Side-chain swaps in a minibinder against a CZB domain-containing protein

The binder covered a mostly helical surface of a CZB domain-containing protein from Betaproteobacteria, where aliphatic and aromatic side chains lay among a few polar and charged ones. The 94-residue minibinder met this surface with its first and third helices.

Target sequence: MISHAELANLQEIGLKFAVYQVFMGKAQLDPDDLLDHTTCRLGQWYYDGDGKERFSRLPGYREMEDPHKAVHQNAAQAVRLYQAGDMPGALAALAAMESANLTVMSHMRRMLEADGAG

Starting binder: MSETEKELFKLILKFLEKDIDIIIDVLKELIKKYSKKDKEKIKLLKRYLKKIKEEKEKIKNILKYGGDFYENLFESVAFLKKILKSILKILDND

Structure prediction before any mutation:
Amino acid sequence: MISHAELANLQEIGLKFAVYQVFMGKAQLDPDDLLDHTTCRLGQWYYDGDGKERFSRLPGYREMEDPHKAVHQNAAQAVRLYQAGDMPGALAALAAMESANLTVMSHMRRMLEADGAG
Amino acid sequence: MSETEKELFKLILKFLEKDIDIIIDVLKELIKKYSKKDKEKIKLLKRYLKKIKEEKEKIKNILKYGGDFYENLFESVAFLKKILKSILKILDND
């Protein structure tokens, strides 16, 4: 069964795809538009939705917050550095974005396993 | 293309392969959800699942045997964005 948290993470994957298109020269984004982690689907689930009400005491829930914010921060930084011509910096930010997203998914999986939704 | 750009696109292809696995899992769960409820959605979702599995194999082959990382990445990202948008639209209408 797909949880609402897993569905919300699909938009985070979509965010990564948008960043990839900037790196390929096929899109332009304002990096400031990527920063706010509270307005995406995962952020809405976490702060205002069923995430907070139903999952806030489970292992993994609280640990998702910082890496989720880091996904958005590093997505914005990757775009900012790419647009500034700093390819090594853009690569480092892109890798940090990926690592942060994997960390979110690891904590989410741990949370869902504790809930029995697996 | 510089060696740095080639390494960047190769790295993104590796990230994309992992993202594909997540999308495959979502597609399988959606097919189960709409089983016996909506034959048109099942047909569409099964078509997406087939195509995304083919895309995964293309990426695996390019990463293993080499090839044009930029062109394959461009094609894969454009394709996967289309599928992801369609999945999210189905979920929003549900």
């Amino acid at each position: 069964m797909i949880s609402h948290a897993e569905l919300a993470n699909l938009q985070e994957i979509g965010l990564k795809f948008a960043v990839y298109q900037v790196f390929m020269g096929k899109a332009q984004l304002d990096p400031d538009d990527l920063l706010d982690h509270t307005t995406c689907r995962l952020g809405q689930w976490y702060y205002d939705g069923d995430g907070k009400e139903r999952f806030s005491r489970l292992p993994g829930y609280r640990e998702m917050e910082d890496p989720h914010k880091a996904v958005h921060q590093n997505a914005a930084q990757a775009v900012r550095l790419y647009q500034a011509g700093d390819m090594p910096g853009a690569l480092a930010a892109l890798a940090a974005m990926e690592s942060a997203n994997l960390t979110v998914m690891s904590h989410m999986r741990r949370m869902l396993e504790a809930d029995g939704a697996g | 293309m510089s060696e740095t750009e080639k390494e960047l696109f190769k790295l993104i292809l590796k990230f994309l392969e992992k993202d594909i696995d997540i999308i495959i899992d979502v597609l399988k769960e959606l097919i189960k959800k709409y089983s016996k409820k909506d034959k048109e959605k099942i047909k569409l979702l099964k078509r997406y699942l087939k195509k995304i599995k083919e895309e995964k194999e293309k990426i695996k082959n390019i990463l293993k045997y080499g090839g044009d990382f930029y062109e394959n990445l461009f094609e894969s990202v454009a394709f996967l964005k289309k599928i992801l948008k369609s999945i999210l639209k189905i979920l929003d209408n549900d």

All structures and effects on binding were computed, and none was tested experimentally. Each mutant was made from, and compared with, the running best, initially the starting binder. Every swap was in the binder.

Swapping phenylalanine 74 to tryptophan and valine 77 to arginine, both in helix 3, was computed to be unfavorable. The tryptophan kept target Lys26 and added Met24, but the arginine retained only Gln21 of the valine's three target partners, losing Tyr20 and Met24. A long, charged side chain may have suited that nonpolar patch poorly, though neither swap was tested alone.

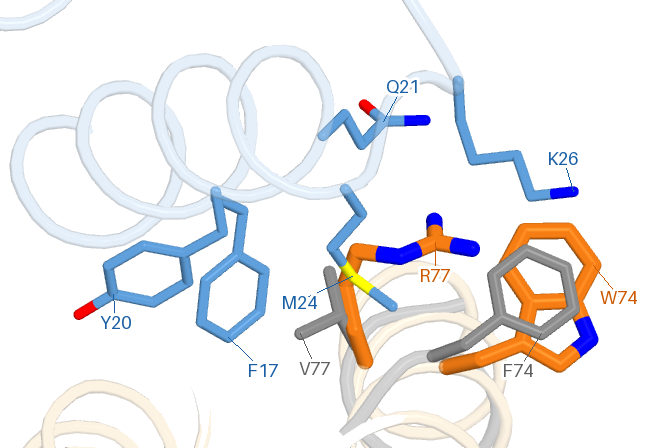
Phenylalanine 74 to tryptophan and valine 77 to arginine, with old side chains gray, new ones orange, and target Tyr20, Gln21, Met24 and Lys26 blue. Throughout, dashed lines are the polar contacts of just the one model drawn; the text follows the consensus of the predictions, so the two can differ.

Leucine 88 to isoleucine, late in helix 3, left the modelled interaction about the same. The leucine had touched target Leu10, and the isoleucine also reached Leu7 and Gln11. Those extra contacts brought no evident benefit, and the swap was not kept.

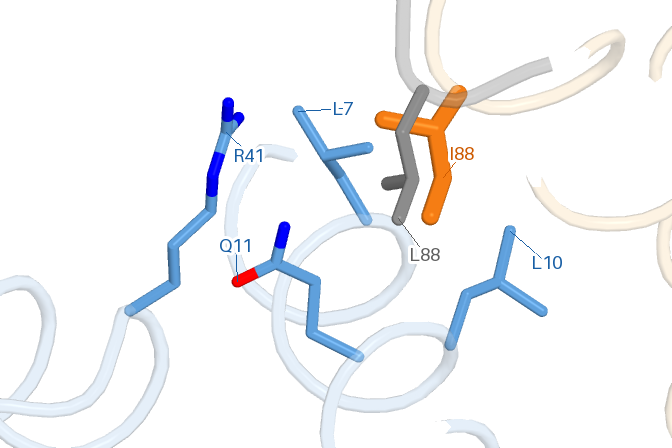
Leucine 88 to isoleucine, beside target Leu7, Leu10 and Gln11.

Leucine 84 to phenylalanine gave a predicted loss. The ring kept this helix 3 position's contacts with target Leu10, Ile13 and Phe17 and added Gly14, while binder Asp19 lost contact with Phe17. The added bulk may have disturbed a site shared by the two binder helices.

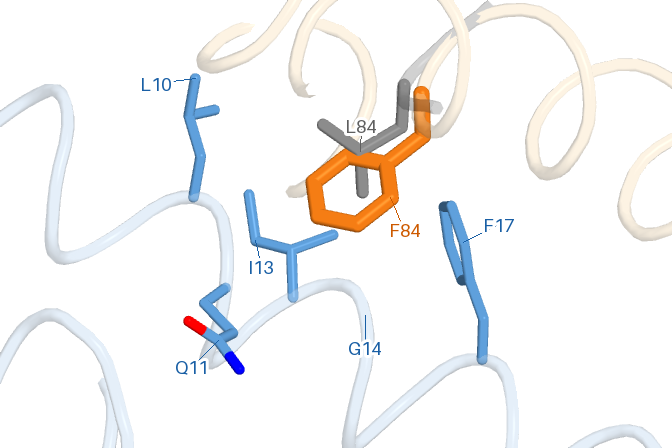
Leucine 84 to phenylalanine, among target Leu10, Ile13, Gly14 and Phe17.

The helix 1 mutant combining glutamate 5 to glutamine with aspartate 19 to serine was inferior by the score. Position 5 lost only a glancing contact with target Met87. The aspartate had rested against target Ile13 and Phe17 and formed a salt bridge with Lys16, despite the like charge of Glu98 nearby. Serine kept Phe17 and hydrogen-bonded to Lys16. Losing the charge pair was a plausible cost, but either swap could have contributed.

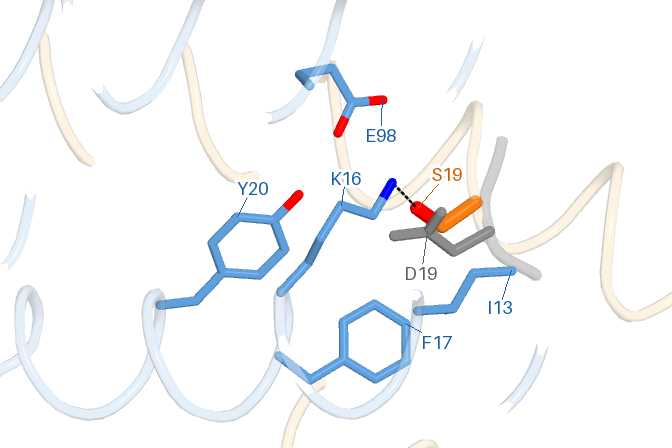
Aspartate 19 to serine, with target Ile13, Lys16, Phe17 and Glu98.

Glutamate 5 to valine was predicted to be harmful. Both side chains merely grazed target Met87, and elsewhere binder Phe15 and Val77 gained contacts with target Tyr20 and Phe17, respectively. The contacts did not explain the loss.

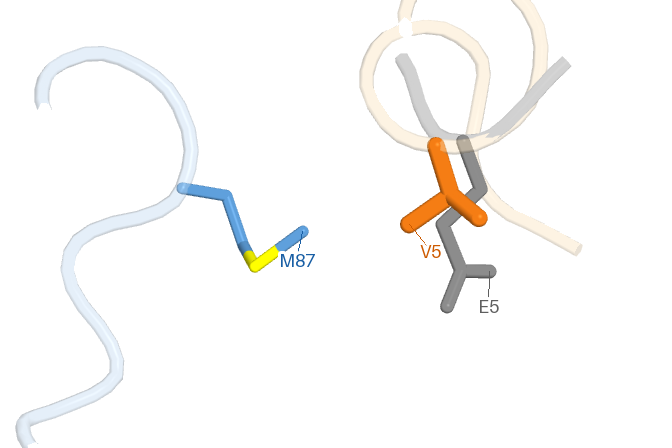
Glutamate 5 to valine, near target Met87.

Alanine 78 to glycine was computed to be neutral. Neither residue made lasting contact with the target from this helix 3 position. Glycine generally loosens a helix, but no penalty showed here, and the running best stayed unchanged.

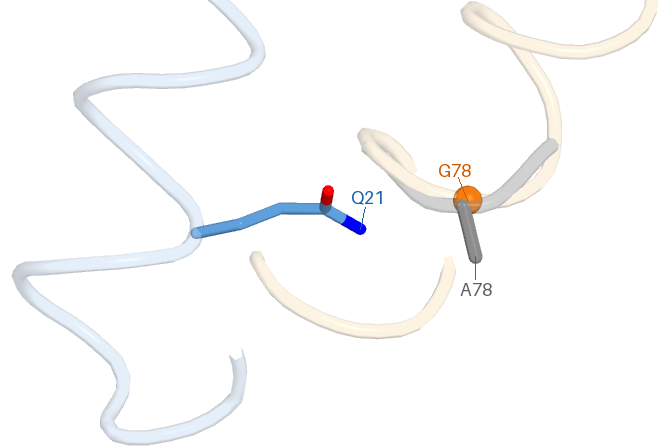
Alanine 78 to glycine, with target Gln21.

With lysine 81 to methionine, in helix 3, there was neither a predicted gain nor a loss. Methionine lay against target Phe17 and Gln21 as the lysine had, without the hydrogen bond to Gln21. That bond seemed dispensable when a flexible chain preserved the packing. The lysine was retained.

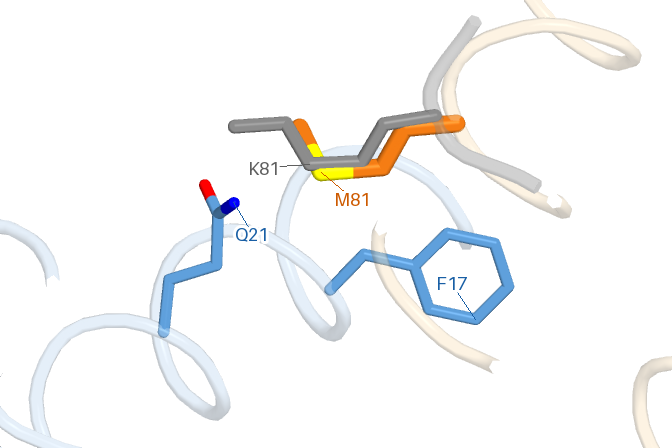
Lysine 81 to methionine, beside target Phe17 and Gln21.

Phenylalanine 9 to asparagine together with aspartate 19 to leucine produced a large predicted loss. Position 9 let go of target Met24, while the leucine kept target Ile13 and Phe17 but could not pair with Lys16. Between them on helix 1, binder Ile12 and Phe15 both lost target Leu94. The missing salt bridge was again a suspect, although its effect was not isolated.

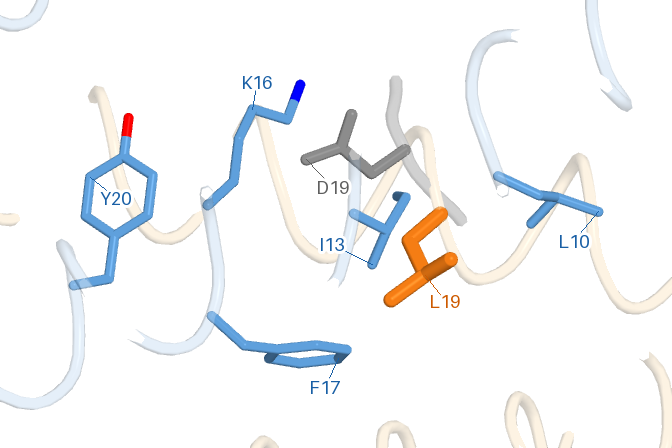
Aspartate 19 to leucine, with target Ile13, Lys16 and Phe17.

On swapping leucine 16 to arginine, the modelled interaction got much weaker. Arginine kept the leucine's contacts with target Phe17 and Tyr20, and even added a hydrogen bond to Tyr20 and a salt bridge with Glu98. However, its charge sat close to target Lys16, and earlier residues of helix 1 lost target Phe23 and Met24. Repulsion and the cost of burying a charge probably outweighed the new bonds.

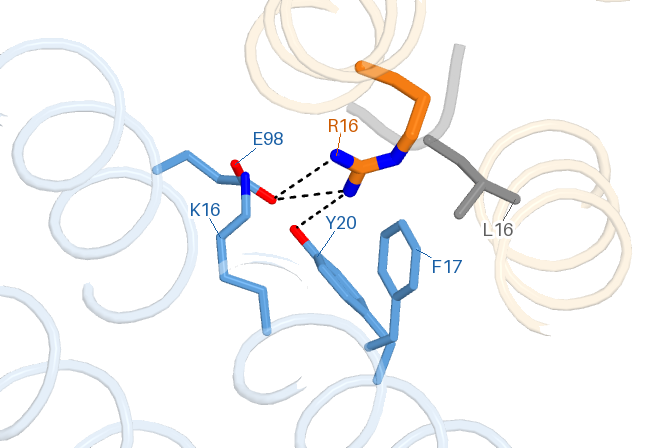
Leucine 16 to arginine, among target Lys16, Phe17, Tyr20 and Glu98.

The mutant carrying leucine 80 to lysine and lysine 81 to histidine was far inferior by the score. Position 80 gave up target Phe17 and found no steady partner, while the histidine left target Gln21 and lay against Ile13, Lys16 and Phe17. The whole binder shifted on the target. Putting a charge at a nonpolar contact of helix 3 may have driven this, though the histidine could share responsibility.

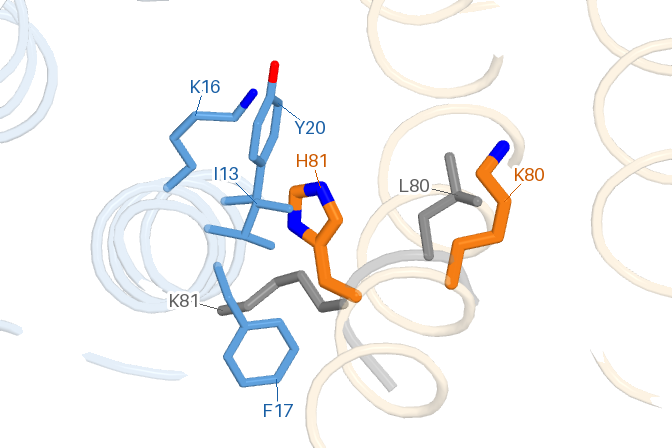
Leucine 80 to lysine and lysine 81 to histidine near target Ile13, Lys16 and Phe17, with the old binder overlaid on the new pose.

Isoleucine 12 to phenylalanine, paired with lysine 81 to phenylalanine, was computed to be unfavorable. In helix 1, the new ring kept target Tyr20 but traded Phe23 and Leu94 for Phe17. The ring at 81 added target Gly14 and Ala18 and lost the hydrogen bond to Gln21. Both rings now touched target Phe17, possibly crowding it.

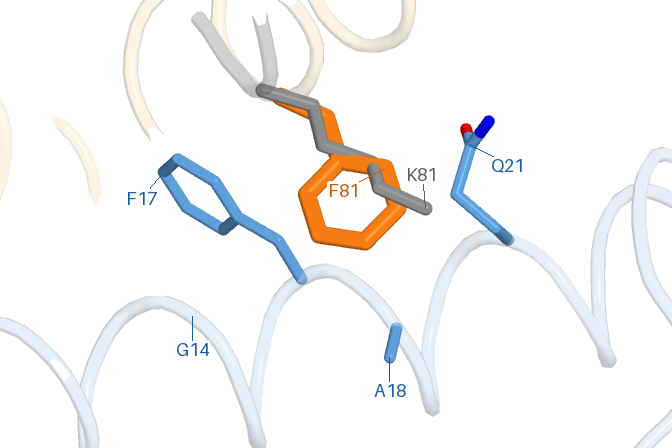
Lysine 81 to phenylalanine, with target Gly14, Phe17, Ala18 and Gln21.

Valine 26 to glutamine and leucine 73 to tyrosine together weakened the modelled interaction. The glutamine still met target Leu10, but binder Glu29, further along helix 1, lost target Ile2. In helix 3, the tyrosine kept target Met24 and reached Tyr20, hydrogen-bonding to its backbone. A polar amide against leucine, or the bulkier ring, could have cost more than that bond returned.

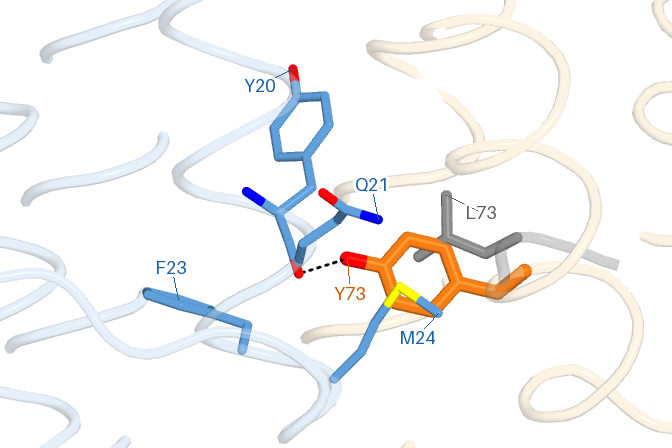
Leucine 73 to tyrosine, beside target Tyr20 and Met24.

Leucine 73 to glutamate was predicted to be harmless, though no improvement, and was not kept. Glutamate touched target Met24 just as the leucine had, suggesting that its methylene groups could supply the contact while its charge remained in water.

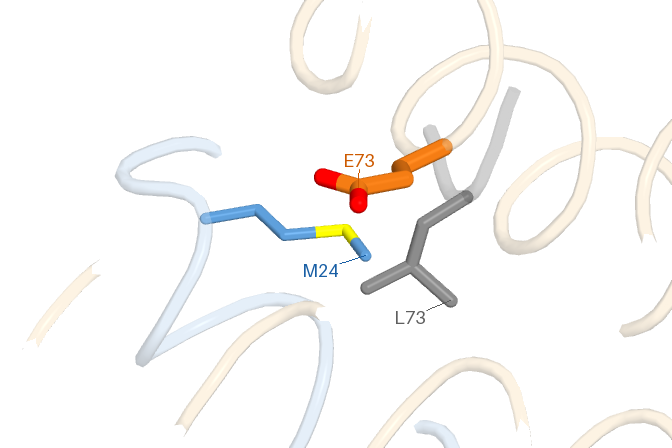
Leucine 73 to glutamate, beside target Met24.

Phenylalanine 9 to leucine was about level with the running best by the score. The smaller side chain no longer held target Met24, and contacts elsewhere were both gained and lost. The ring appeared inessential, but the swap was not carried forward.

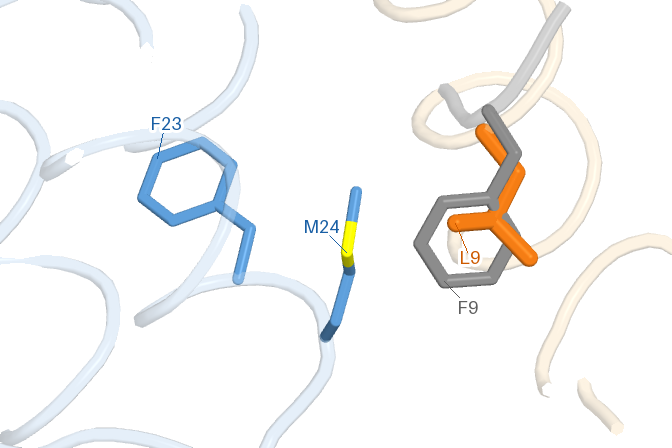
Phenylalanine 9 to leucine, with target Phe23 and Met24.

Swapping valine 26 to isoleucine made no appreciable computed difference. Both branched, nonpolar side chains rested on target Leu10, so the site apparently had room for another carbon without rewarding it. The valine stayed.

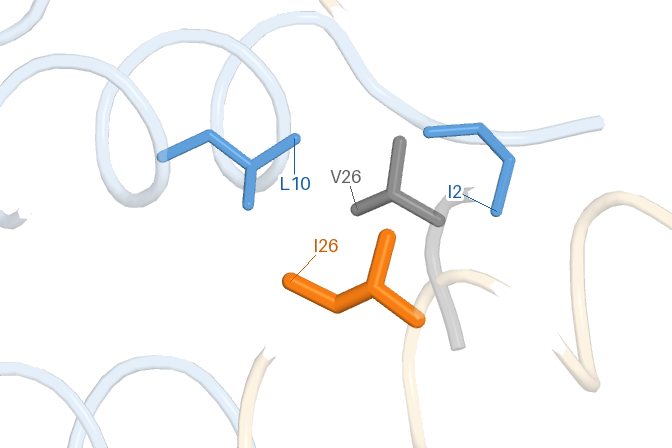
Valine 26 to isoleucine, near target Ile2 and Leu10.

Isoleucine 22 to valine, in helix 1, gave a predicted gain and became the running best. The shorter side chain touched the same target residues, Ile13 and Met105. It may have fitted more comfortably, but the contacts offered no explanation.

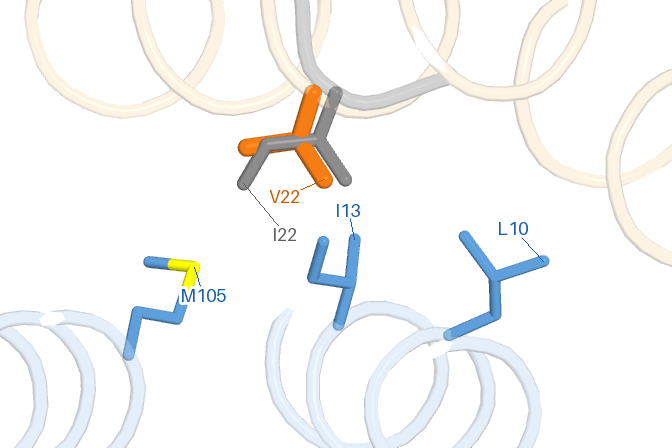
Isoleucine 22 to valine, with target Ile13 and Met105.

Serine 86 to asparagine, added to the design carrying Val22, was computed to be neutral and was set aside. Neither polar side chain engaged the target steadily from this position on helix 3.

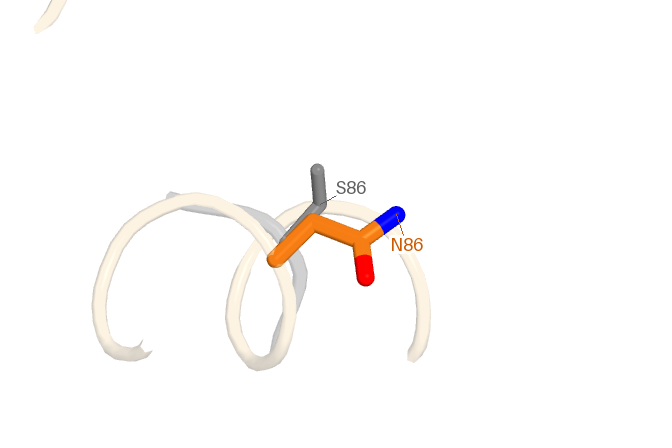
Serine 86 to asparagine, with no target residue near enough to draw.

Phenylalanine 9 to lysine with leucine 88 to tyrosine was predicted to be helpful, and both swaps joined the running best. The lysine gave up target Met24. The tyrosine kept target Leu10, spread onto Leu7, Gln11 and Arg41, and made backbone hydrogen bonds with Leu7 and Gln11. Elsewhere, binder Glu71 gained a salt bridge with target Lys26, while binder Ile12 lost target Phe23 and Leu94. A broad ring bearing a hydroxyl plausibly suited this partly polar site, but the two swaps were not separated.

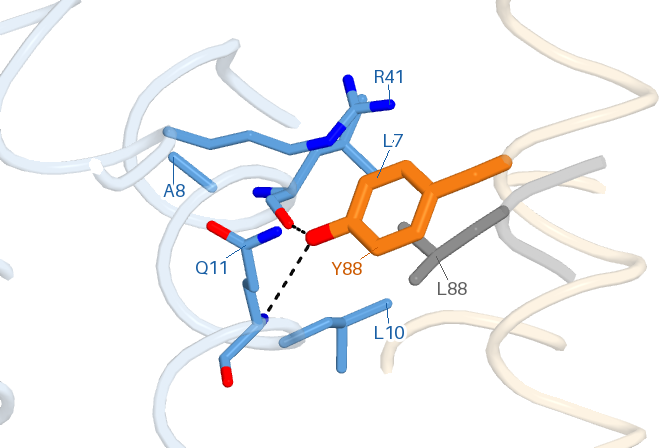
Leucine 88 to tyrosine, among target Leu7, Leu10, Gln11 and Arg41.

The best design overall carried phenylalanine 9 to lysine, isoleucine 22 to valine and leucine 88 to tyrosine. It was superior to the start by the score, and its interface was predicted with confidence.

Final binder: MSETEKELKKLILKFLEKDIDVIIDVLKELIKKYSKKDKEKIKLLKRYLKKIKEEKEKIKNILKYGGDFYENLFESVAFLKKILKSIYKILDND

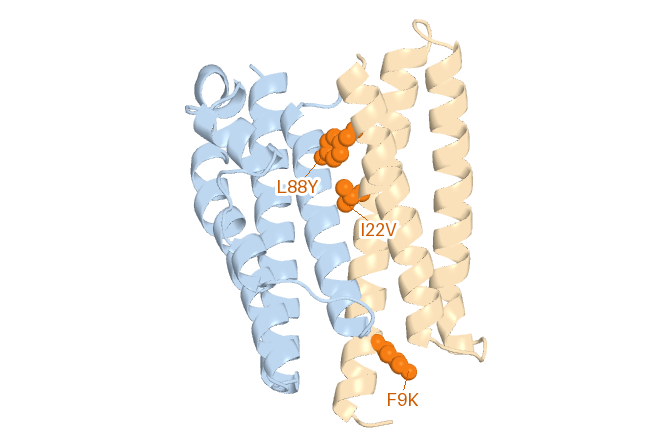
The final complex, with the target pale blue, the binder pale orange and the side chains that differ from the start as orange spheres.

The predictions favored a nonpolar core of moderately sized side chains, with binder Leu16, Ile23, Val77, Leu80 and Leu84 around target Phe17, and binder Ile12 and Phe15 against target Tyr20. They preferred valine to isoleucine at binder position 22, beside target Ile13. On evidence from double mutants only, they also favored binder Asp19 opposite target Lys16, and binder Tyr88, accompanied by Lys9, for packing and hydrogen bonding near target Leu7 and Gln11.

Binder positions 9, 73, 78 and 86 each tolerated a single swap, as did 26 with isoleucine and 81 with methionine, whereas Glu5 was best left alone for reasons that remained unclear. The models argued against positive charge at binder position 16 and an aromatic ring at 84. Less directly, they disfavored positive charge at 77 and 80, and paired rings at 12 and 81. Extra contacts or hydrogen bonds alone were no assurance of a predicted gain.